Mutating a nanobody against a bacterial YopX domain-containing protein

The target, a bacterial YopX protein domain-containing protein (possibly just one domain of it): MNTIQYIKDWISNKESFSFFLPDGPQGRPFDKQYLIDGVIENQNGVTIKMSGGIEFEFEGEVQYRDEFCNLIVNGFSVLRYKVNGVVNSEYLEGEFCLNGF

The starting nanobody (VHH): EVQLQASGGGLVQPGGSLRLSCAASGIKFIDNENSWYRQAPGKQREVVATINIFGLTAYQDSVEGRFTISRDMAKNTVYLQMNSLKPEDTAVYFCNALEFDGRFYYYWGQGTQVTVSS

Folding the sequences together gives this model.
């Protein structure tokens, strides 16, 4: 099973999500629960679409670590946090965490 | 300094119940995700139950329907109610807190032994 398919399967087993960006507390800690509308593969990476106009665009070959309710994603060359189509922040390294229940 | 201490273990017969407690100092559980883990002799530590800051819970398949994780914010304590215990539940049980402050950081408590045996 490739990395993107694992991420899709992990998400499909959950109903409610939060996230943490690589810069920690400034990166939207547990303030709200979201739905995930989709995971889209493209030529250069993967995009996770959440409710509330939130998107995470990953470029490069992402890796993951499954810690039960926390899926850690790293290895990306770029992560873009987008809100309503606007890039809010951009990360060239570090760890993204998807928290799901 | 952050300290977590699990307690409430003991010897119980199959079908019995126990309630584990994990008290914390140095952190407030309301701001943390909390989990119970267990480790049987010769096996890797495995997650049993998790509760997030909003009170959502998740359970390992083998314990779902039998175990309940909860928190008492006034006492800064997380609990694991274990019902319908089986010999396979025999393990040392640990609590942890996951802090999302700058990095993902886990605080681990010392464990408490649960033994299920006739």
């Amino acid at each position: 099973m490739n990395t993107i398919q694992y991420i899709k399967d992990w998400i499909s087993n959950k109903e409610s999500f939060s996230f943490f960006l690589p810069d920690g507390p400034q990166g939207r800690p547990f303030d709200k629960q979201y739905l995930i509308d989709g995971v889209i593969e493209n030529q250069n990476g993967v995009t996770i679409k959440m409710s509330g106009g939130i998107e995470f665009e990953f470029e490069g070959e992402v890796q993951y670590r499954d810690e039960f309710c926390n899926l850690i994603v790293n290895g990306f060359s770029v992560l873009r946090y987008k809100v309503n189509g606007v890039v809010n922040s951009e990360y060239l390294e570090g760890e993204f965490c998807l928290n799901g229940f | 300094e952050v300290q977590l201490q699990a307690s409430g273990g003991g010897l119980v017969q199959p079908g019995g119940s126990l309630r584990l407690s994990c008290a914390a100092s140095g952190i407030k559980f309301i701001d943390n995700e909390n989990s119970w883990y267990r480790q049987a002799p010769g096996k890797q530590r495995e997650v049993v139950a998790t509760i997030n800051i909003f009170g959502l819970t998740a359970y390992q398949d083998s314990v779902e329907g039998r175990f309940t994780i909860s928190r008492d914010m006034a006492k800064n304590t997380v609990y694991l109610q274990m019902n319908s215990l089986k010999p396979e539940d025999t393990a040392v049980y640990f609590c942890n807190a996951l802090e999302f402050d700058g990095r993902f950081y886990y605080y681990w408590g010392q464990g408490t032994q649960v033994t299920v045996s006739s």

The site combined strand residues of the target, including F20, E67, N70, I72, C97, N99 and F101, with loop residues such as F68, C69 and much of the stretch from L21 to Q33. In the starting model, the binder's CDR2 covered target F68, F101 and F30 to Q33, with framework V47 also against F68. Binder E33 in CDR1 hydrogen-bonded to target N70 and N99, while CDR3 reached target F20, F30, E67, I72 and C97.

Numbering is sequential along each chain and follows no antibody scheme. All structures and binding outcomes here were predicted, with no experiments behind them. Each step mutated the binder, starting from the best design so far, which I call the reference.

1. L98F+F100W+Y105V had a positive predicted binding outlook and became the reference. All three positions were in CDR3. Binder L98 had only grazed target N70, whereas F98 packed against both N70 and F20. Binder F100 had rested on target F20 and F30; W100 kept F20, reached G24, E95 and C97, and hydrogen-bonded to the backbone of L21. Tryptophan offers a broader ring than phenylalanine and an NH donor, a plausible match for a surface with exposed backbone. Binder position 105 made no lasting contact either way. Elsewhere, binder F104 and Y106 lost their packing on target F20 and E67, respectively. The contacts pointed to positions 98 and 100, but this step could not divide the credit.

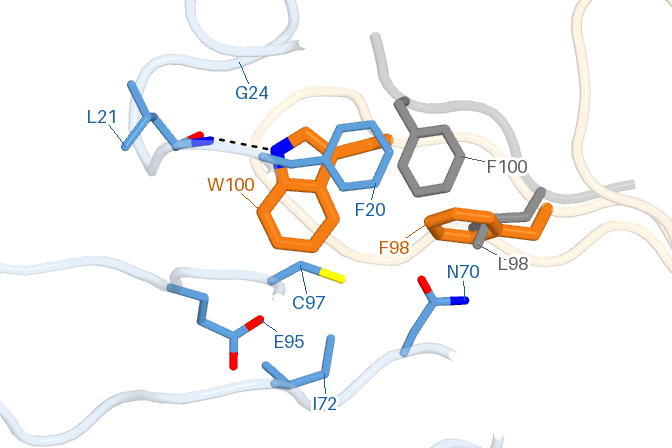
F100W and L98F near target F20, L21, N70, E95 and C97, with old side chains gray, new ones orange and target residues blue. The close-ups each come from a single predicted structure, whose polar contacts are dashed; the text goes by what most predictions agree on, which may be fewer bonds.

2. The Y59F variant was set against the reference, and its predicted binding was about the same. This CDR2 residue only brushed target F68, with or without its hydroxyl, which suggested that the group did little for the interface. The reference kept Y59.

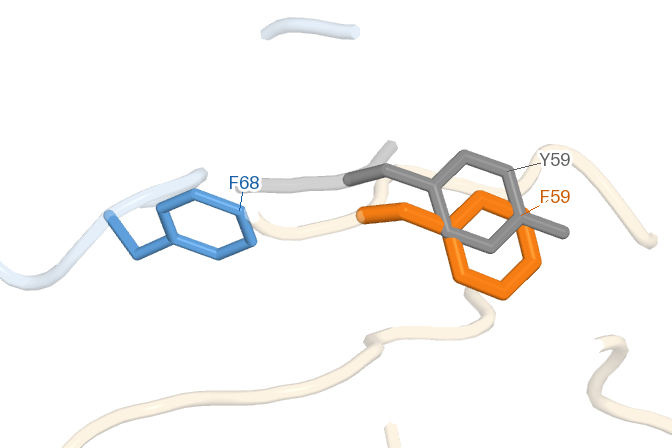
Y59F beside target F68.

3. E33P+D101P was predicted to be a large regression from the reference. Binder E33 had hydrogen-bonded to target N70 and N99 and lain against F101, while binder D101 in CDR3 had no regular partner. The variant could not be placed reliably on the target. Proline cannot replace a carboxylate's hydrogen bonds, making position 33 the obvious suspect, although either proline could have distorted its loop by restricting the backbone.

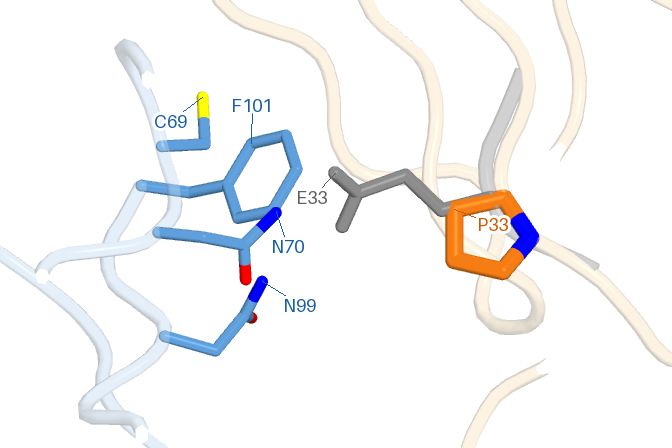
E33P laid onto the earlier design's pose, with target C69, N70, N99 and F101.

4. For W100Y, the computed binding outlook was negative. Binder W100 had spanned target F20, G24, E95 and C97 and bonded to the L21 backbone; with tyrosine, no trustworthy binding arrangement emerged. Tyrosine can also donate a hydrogen bond, but from the tip of a smaller ring, so it probably could not reproduce the indole's geometry.

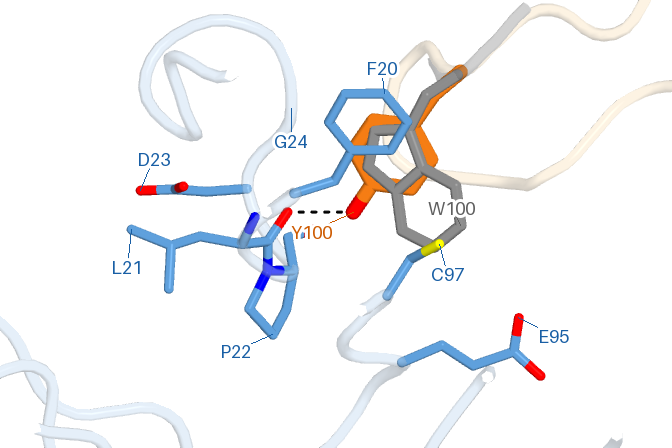
W100Y among target F20, L21, G24, E95 and C97.

5. Compared with the reference, W100F was inferior in predicted binding. The restored phenylalanine still packed on target F20, but the contacts with G24, E95 and C97 disappeared, along with the bond to the L21 backbone. This reversion isolated one mutation from step 1 and showed that the tryptophan mattered in its own right, presumably through its reach, its NH or both.

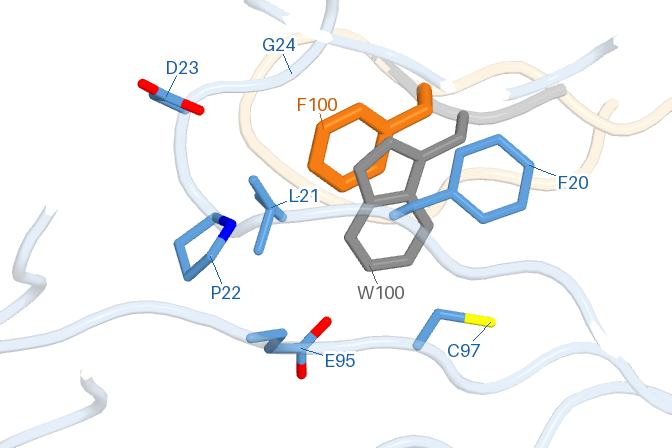
W100F with target F20, L21, G24, E95 and C97.

6. F98M+W100F came out as a modelled regression. It removed both the binder ring lying on target F20 and N70 and the indole bonded to target L21, and the resulting complex was too uncertain to read contacts from. Since W100F had already been unfavorable alone, the result said little about methionine at binder position 98.

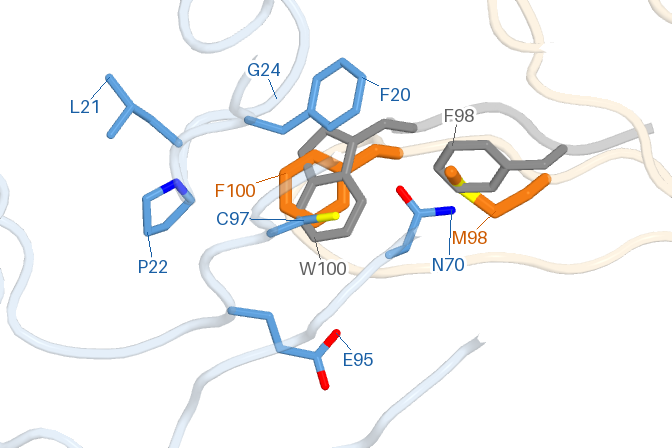
W100F and F98M near target F20, L21, N70, E95 and C97.

7. I53F+F54W+F98W had a neutral predicted outlook. In CDR2, binder F53 packed on target F30, where I53 had only skimmed R28 and F30. Binder W54 kept target F30 and Q33 and exchanged D31 for K32. In CDR3, however, W98 lost target F20 and hardly reached N70, so a larger ring did not guarantee more contact. Gains and losses may have cancelled, and none of these mutations was carried forward.

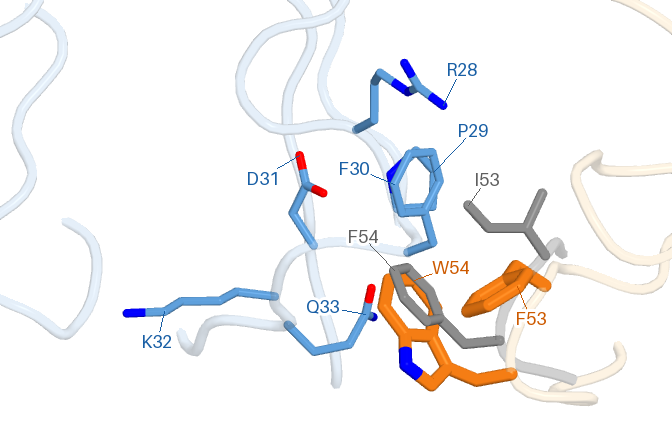
F54W and I53F along the target loop from R28 to Q33.

8. Set against the reference, A58S was predicted to bind less well. Binder A58 in CDR2 had nestled against target F68 and F101, and the serine variant found no convincing position on the target. A likely reason was that a hydroxyl pressed against those phenyl rings would give up water without gaining a good hydrogen-bond partner.

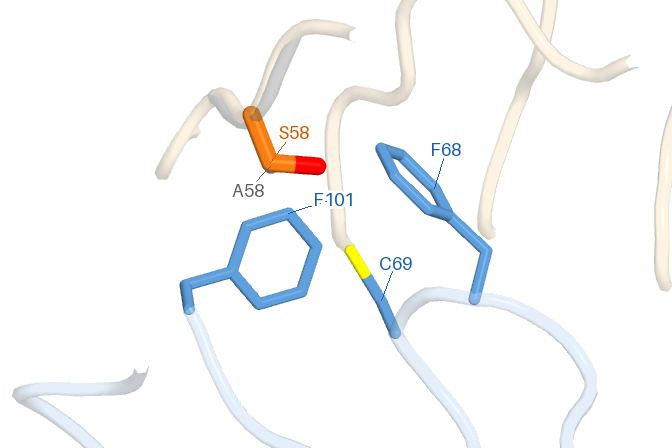
A58S overlaid on the earlier design's pose, beside target F68, C69 and F101.

9. I51F+F54Q+D101M was a computed regression from the reference. Binder F54 had packed on target F30, D31 and Q33, whereas binder I51 only grazed target F101 and binder D101 had no stable contact. The new contacts could not be established. Replacing the ring at 54 with a flexible amide may have cost packing, but extra bulk at 51 could also have disturbed CDR2, and the mutations were not separated.

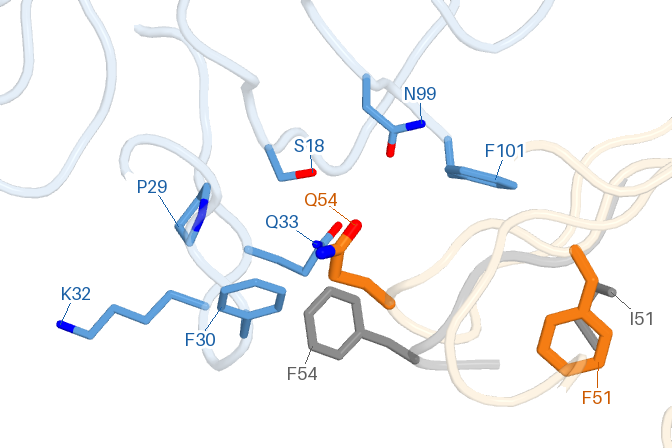
F54Q and I51F placed on the earlier design's pose, with target F30, K32, Q33 and F101.

10. The predicted outlook for F98Y+G102S was negative. Binder F98 had lain on target F20 and N70, and binder G102 had passed lightly over target P22 and G24. No dependable model of the variant complex resulted. The added hydroxyl at 98 might have lacked room, or CDR3 might have needed a backbone turn that glycine adopts more easily than serine.

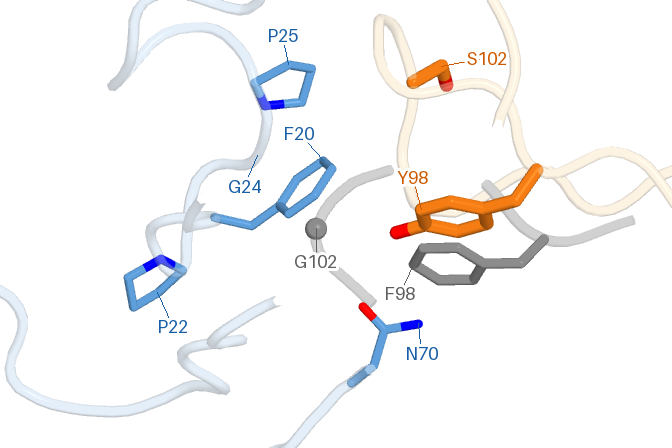
F98Y and G102S near target F20, P22, G24, P25 and N70.

11. The N32H variant was compared with the reference, and its predicted binding was superior, so it became the new reference. Binder N32 in CDR1 had no persistent target contact, and H32 made only a glancing one with target G27. So light a touch did not really explain the gain.

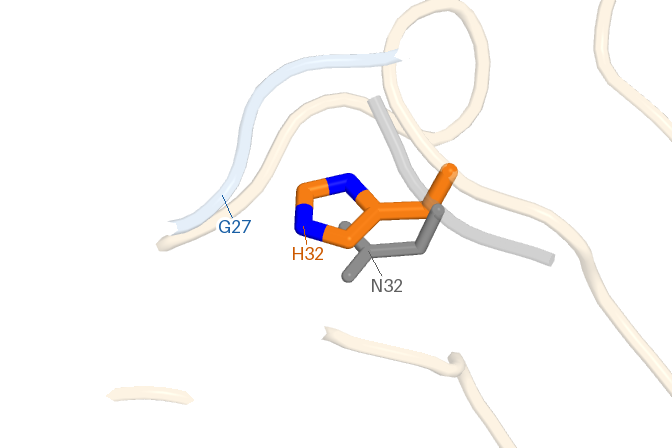
N32H beside target G27.

12. Y59H+G102L+F104M registered as a large predicted regression. Binder F104 had packed on target E67, N70 and I72. Binder G102 had skirted target P22, G24 and E95, and binder Y59 had brushed target F68. The variant's placement was unreliable, leaving the cause open. A leucine where glycine had run close to the target could have crowded the loop, which would fit step 10, but neither step changed position 102 alone.

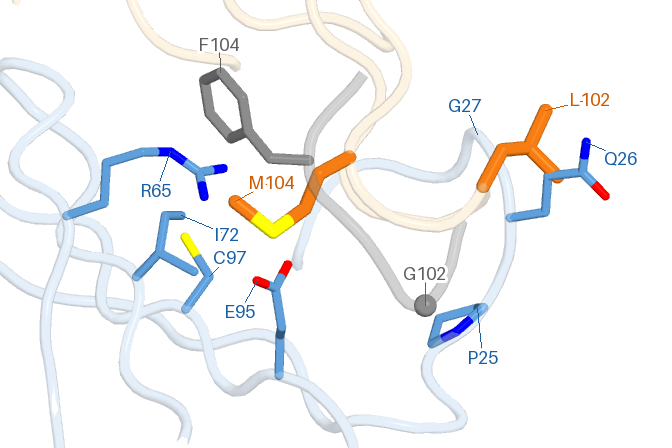
F104M and G102L superposed on the earlier design's pose, with target P25, Q26, G27, I72, E95 and C97.

13. E33Q had a negative modelled binding outlook. Binder Q33 kept the hydrogen bond to target N99 and the packing on F101, but lost the bond to N70; binder F98 also stopped packing on target N70. Glutamine is nearly the same size as glutamate, but drops the charge and replaces an acceptor oxygen with a donor NH2. The target's paired asparagines therefore seemed better served by a carboxylate, which could accept from both.

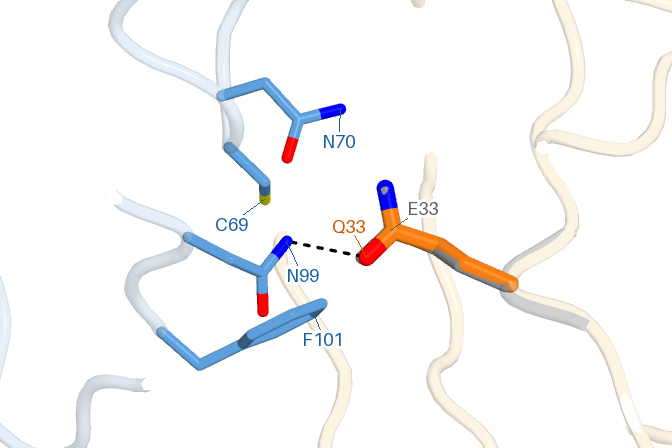
E33Q with target C69, N70, N99 and F101.

14. Against the reference, D31N+F98V was inferior in computed binding. Binder position 31 in CDR1 stayed peripheral, going from light contact with target G27 and R28 to R28 alone. Binder V98 lost the packing on target F20 and N70, probably because valine was too short. Binder F104 shifted from target E67 to C97, binder Y106 gained a hydrogen bond to target E67, and binder E33 lost its packing on target F101. F98V looked the likelier cause, though it was not isolated.

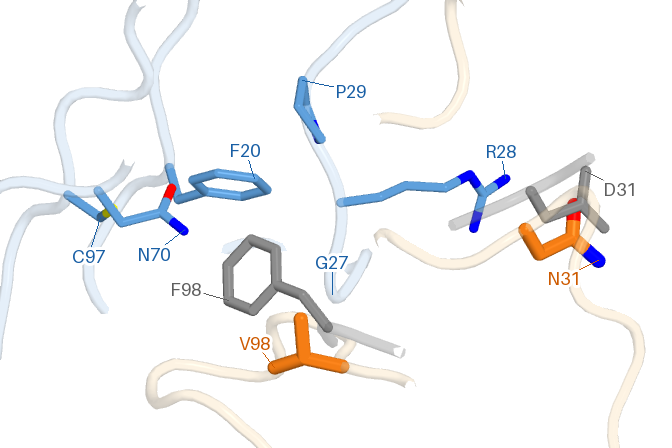
F98V and D31N near target F20, G27, R28 and N70.

15. D101T+R103F amounted to no predicted change from the reference and was not kept. Binder position 101 traded a faint contact with target Q26 for equally faint ones with G24 and P25, while binder position 103 stayed at the fringe of target E95. Removing both CDR3 charges together made little difference, as might be expected of side chains at the rim of the site.

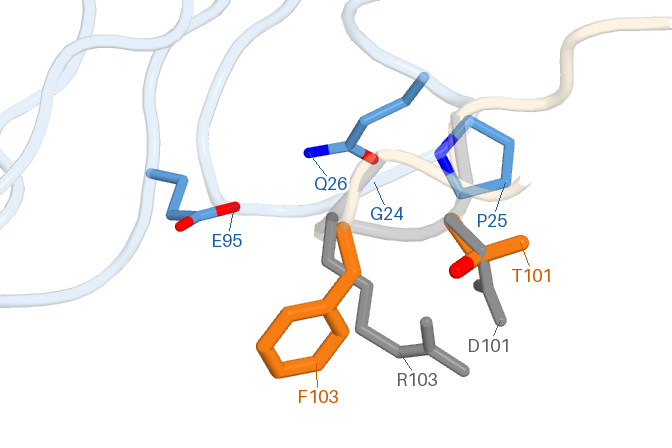
D101T and R103F beside target G24, P25, Q26 and E95.

16. W100F, now in the presence of binder H32, again had a negative predicted outlook. In this reference W100 packed on target F20, E95, F96 and C97 and bonded to the L21 backbone. Phenylalanine retained only F20. Binder F104 picked up target C97, but that evidently did not make up for the missing indole.

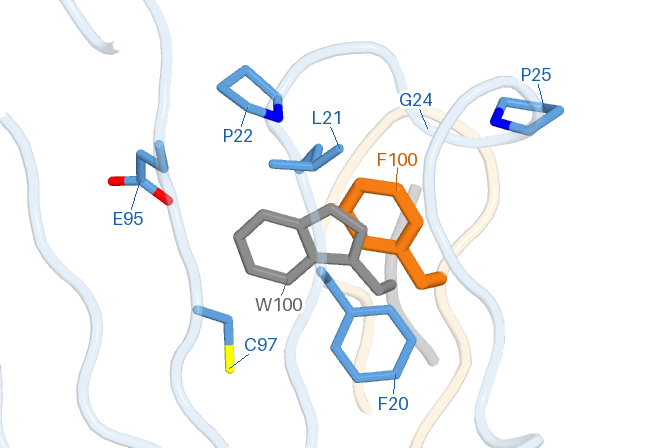
W100F among target F20, L21, P22, G24, E95 and C97.

17. When Y59F+F104A was set against the reference, its predicted binding was superior, and both mutations were kept. Binder position 59 still only brushed target F68. Binder A104 gave up the ring's packing on target E67, N70 and I72, retaining just light contact with E67, I72 and E95. Meanwhile binder Y106 gained both a hydrogen bond and packing with target E67. Because Y59F alone had been neutral on an earlier reference, F104A was the more probable contributor, perhaps by clearing room for the tyrosine, whose hydroxyl suits a carboxylate better than a bare phenyl ring does.

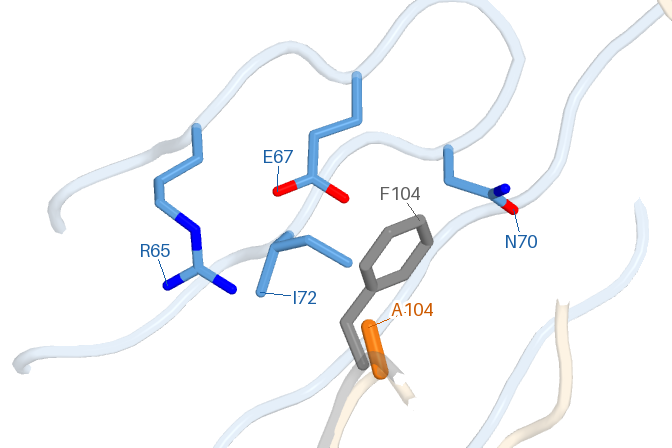
F104A with target R65, E67, N70 and I72.

The best design overall came from step 17 and carried N32H+Y59F+L98F+F100W+F104A+Y105V. Its predicted binding was far better than that of the starting nanobody, although the interface was modelled with only moderate confidence.

Its sequence: EVQLQASGGGLVQPGGSLRLSCAASGIKFIDHENSWYRQAPGKQREVVATINIFGLTAFQDSVEGRFTISRDMAKNTVYLQMNSLKPEDTAVYFCNAFEWDGRAVYYWGQGTQVTVSS

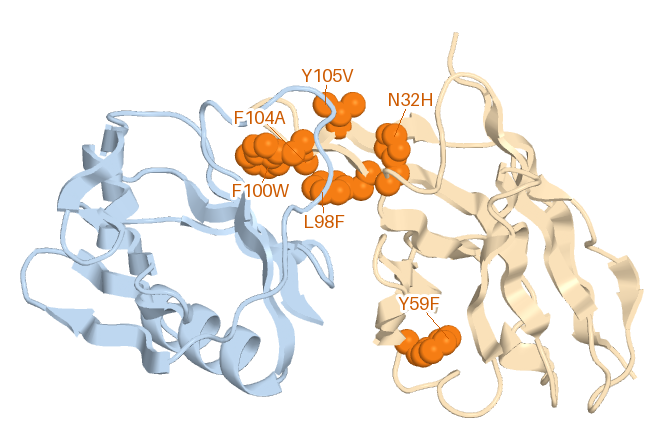
The whole final complex, with the target pale blue, the binder pale orange and side chains that differ from the start as orange spheres.

Taken together, the predictions favored a binder with aromatic CDR3 side chains around target F20. Tryptophan at binder position 100 had the clearest support: it covered target F20 and E95 to C97 and bonded to the L21 backbone, and neither phenylalanine nor tyrosine matched it. In the final model its own backbone also bonded to that of target G27. Phenylalanine at binder 98 bridged target F20 and N70, although that position was never changed alone. A small residue at binder 104 appeared to suit a tyrosine at 106 engaging target E67.

Outside CDR3, the models favored glutamate at binder 33 for target N70 and N99, and histidine over asparagine at binder 32, for unclear reasons. Binder V47, T50, N52, L56 and A58 covered the target's F68 and F101 patch, with nonpolar alanine preferred to serine at 58, while an aromatic residue at binder 54 lay along target D31 to Q33.

The predictions argued against shrinking binder W100, neutralizing E33 or adding a hydroxyl at 58. With less certainty, since the mutations came in groups, they also disfavored prolines at binder 33 and 101, losing the ring at 54 or 98, and replacing G102.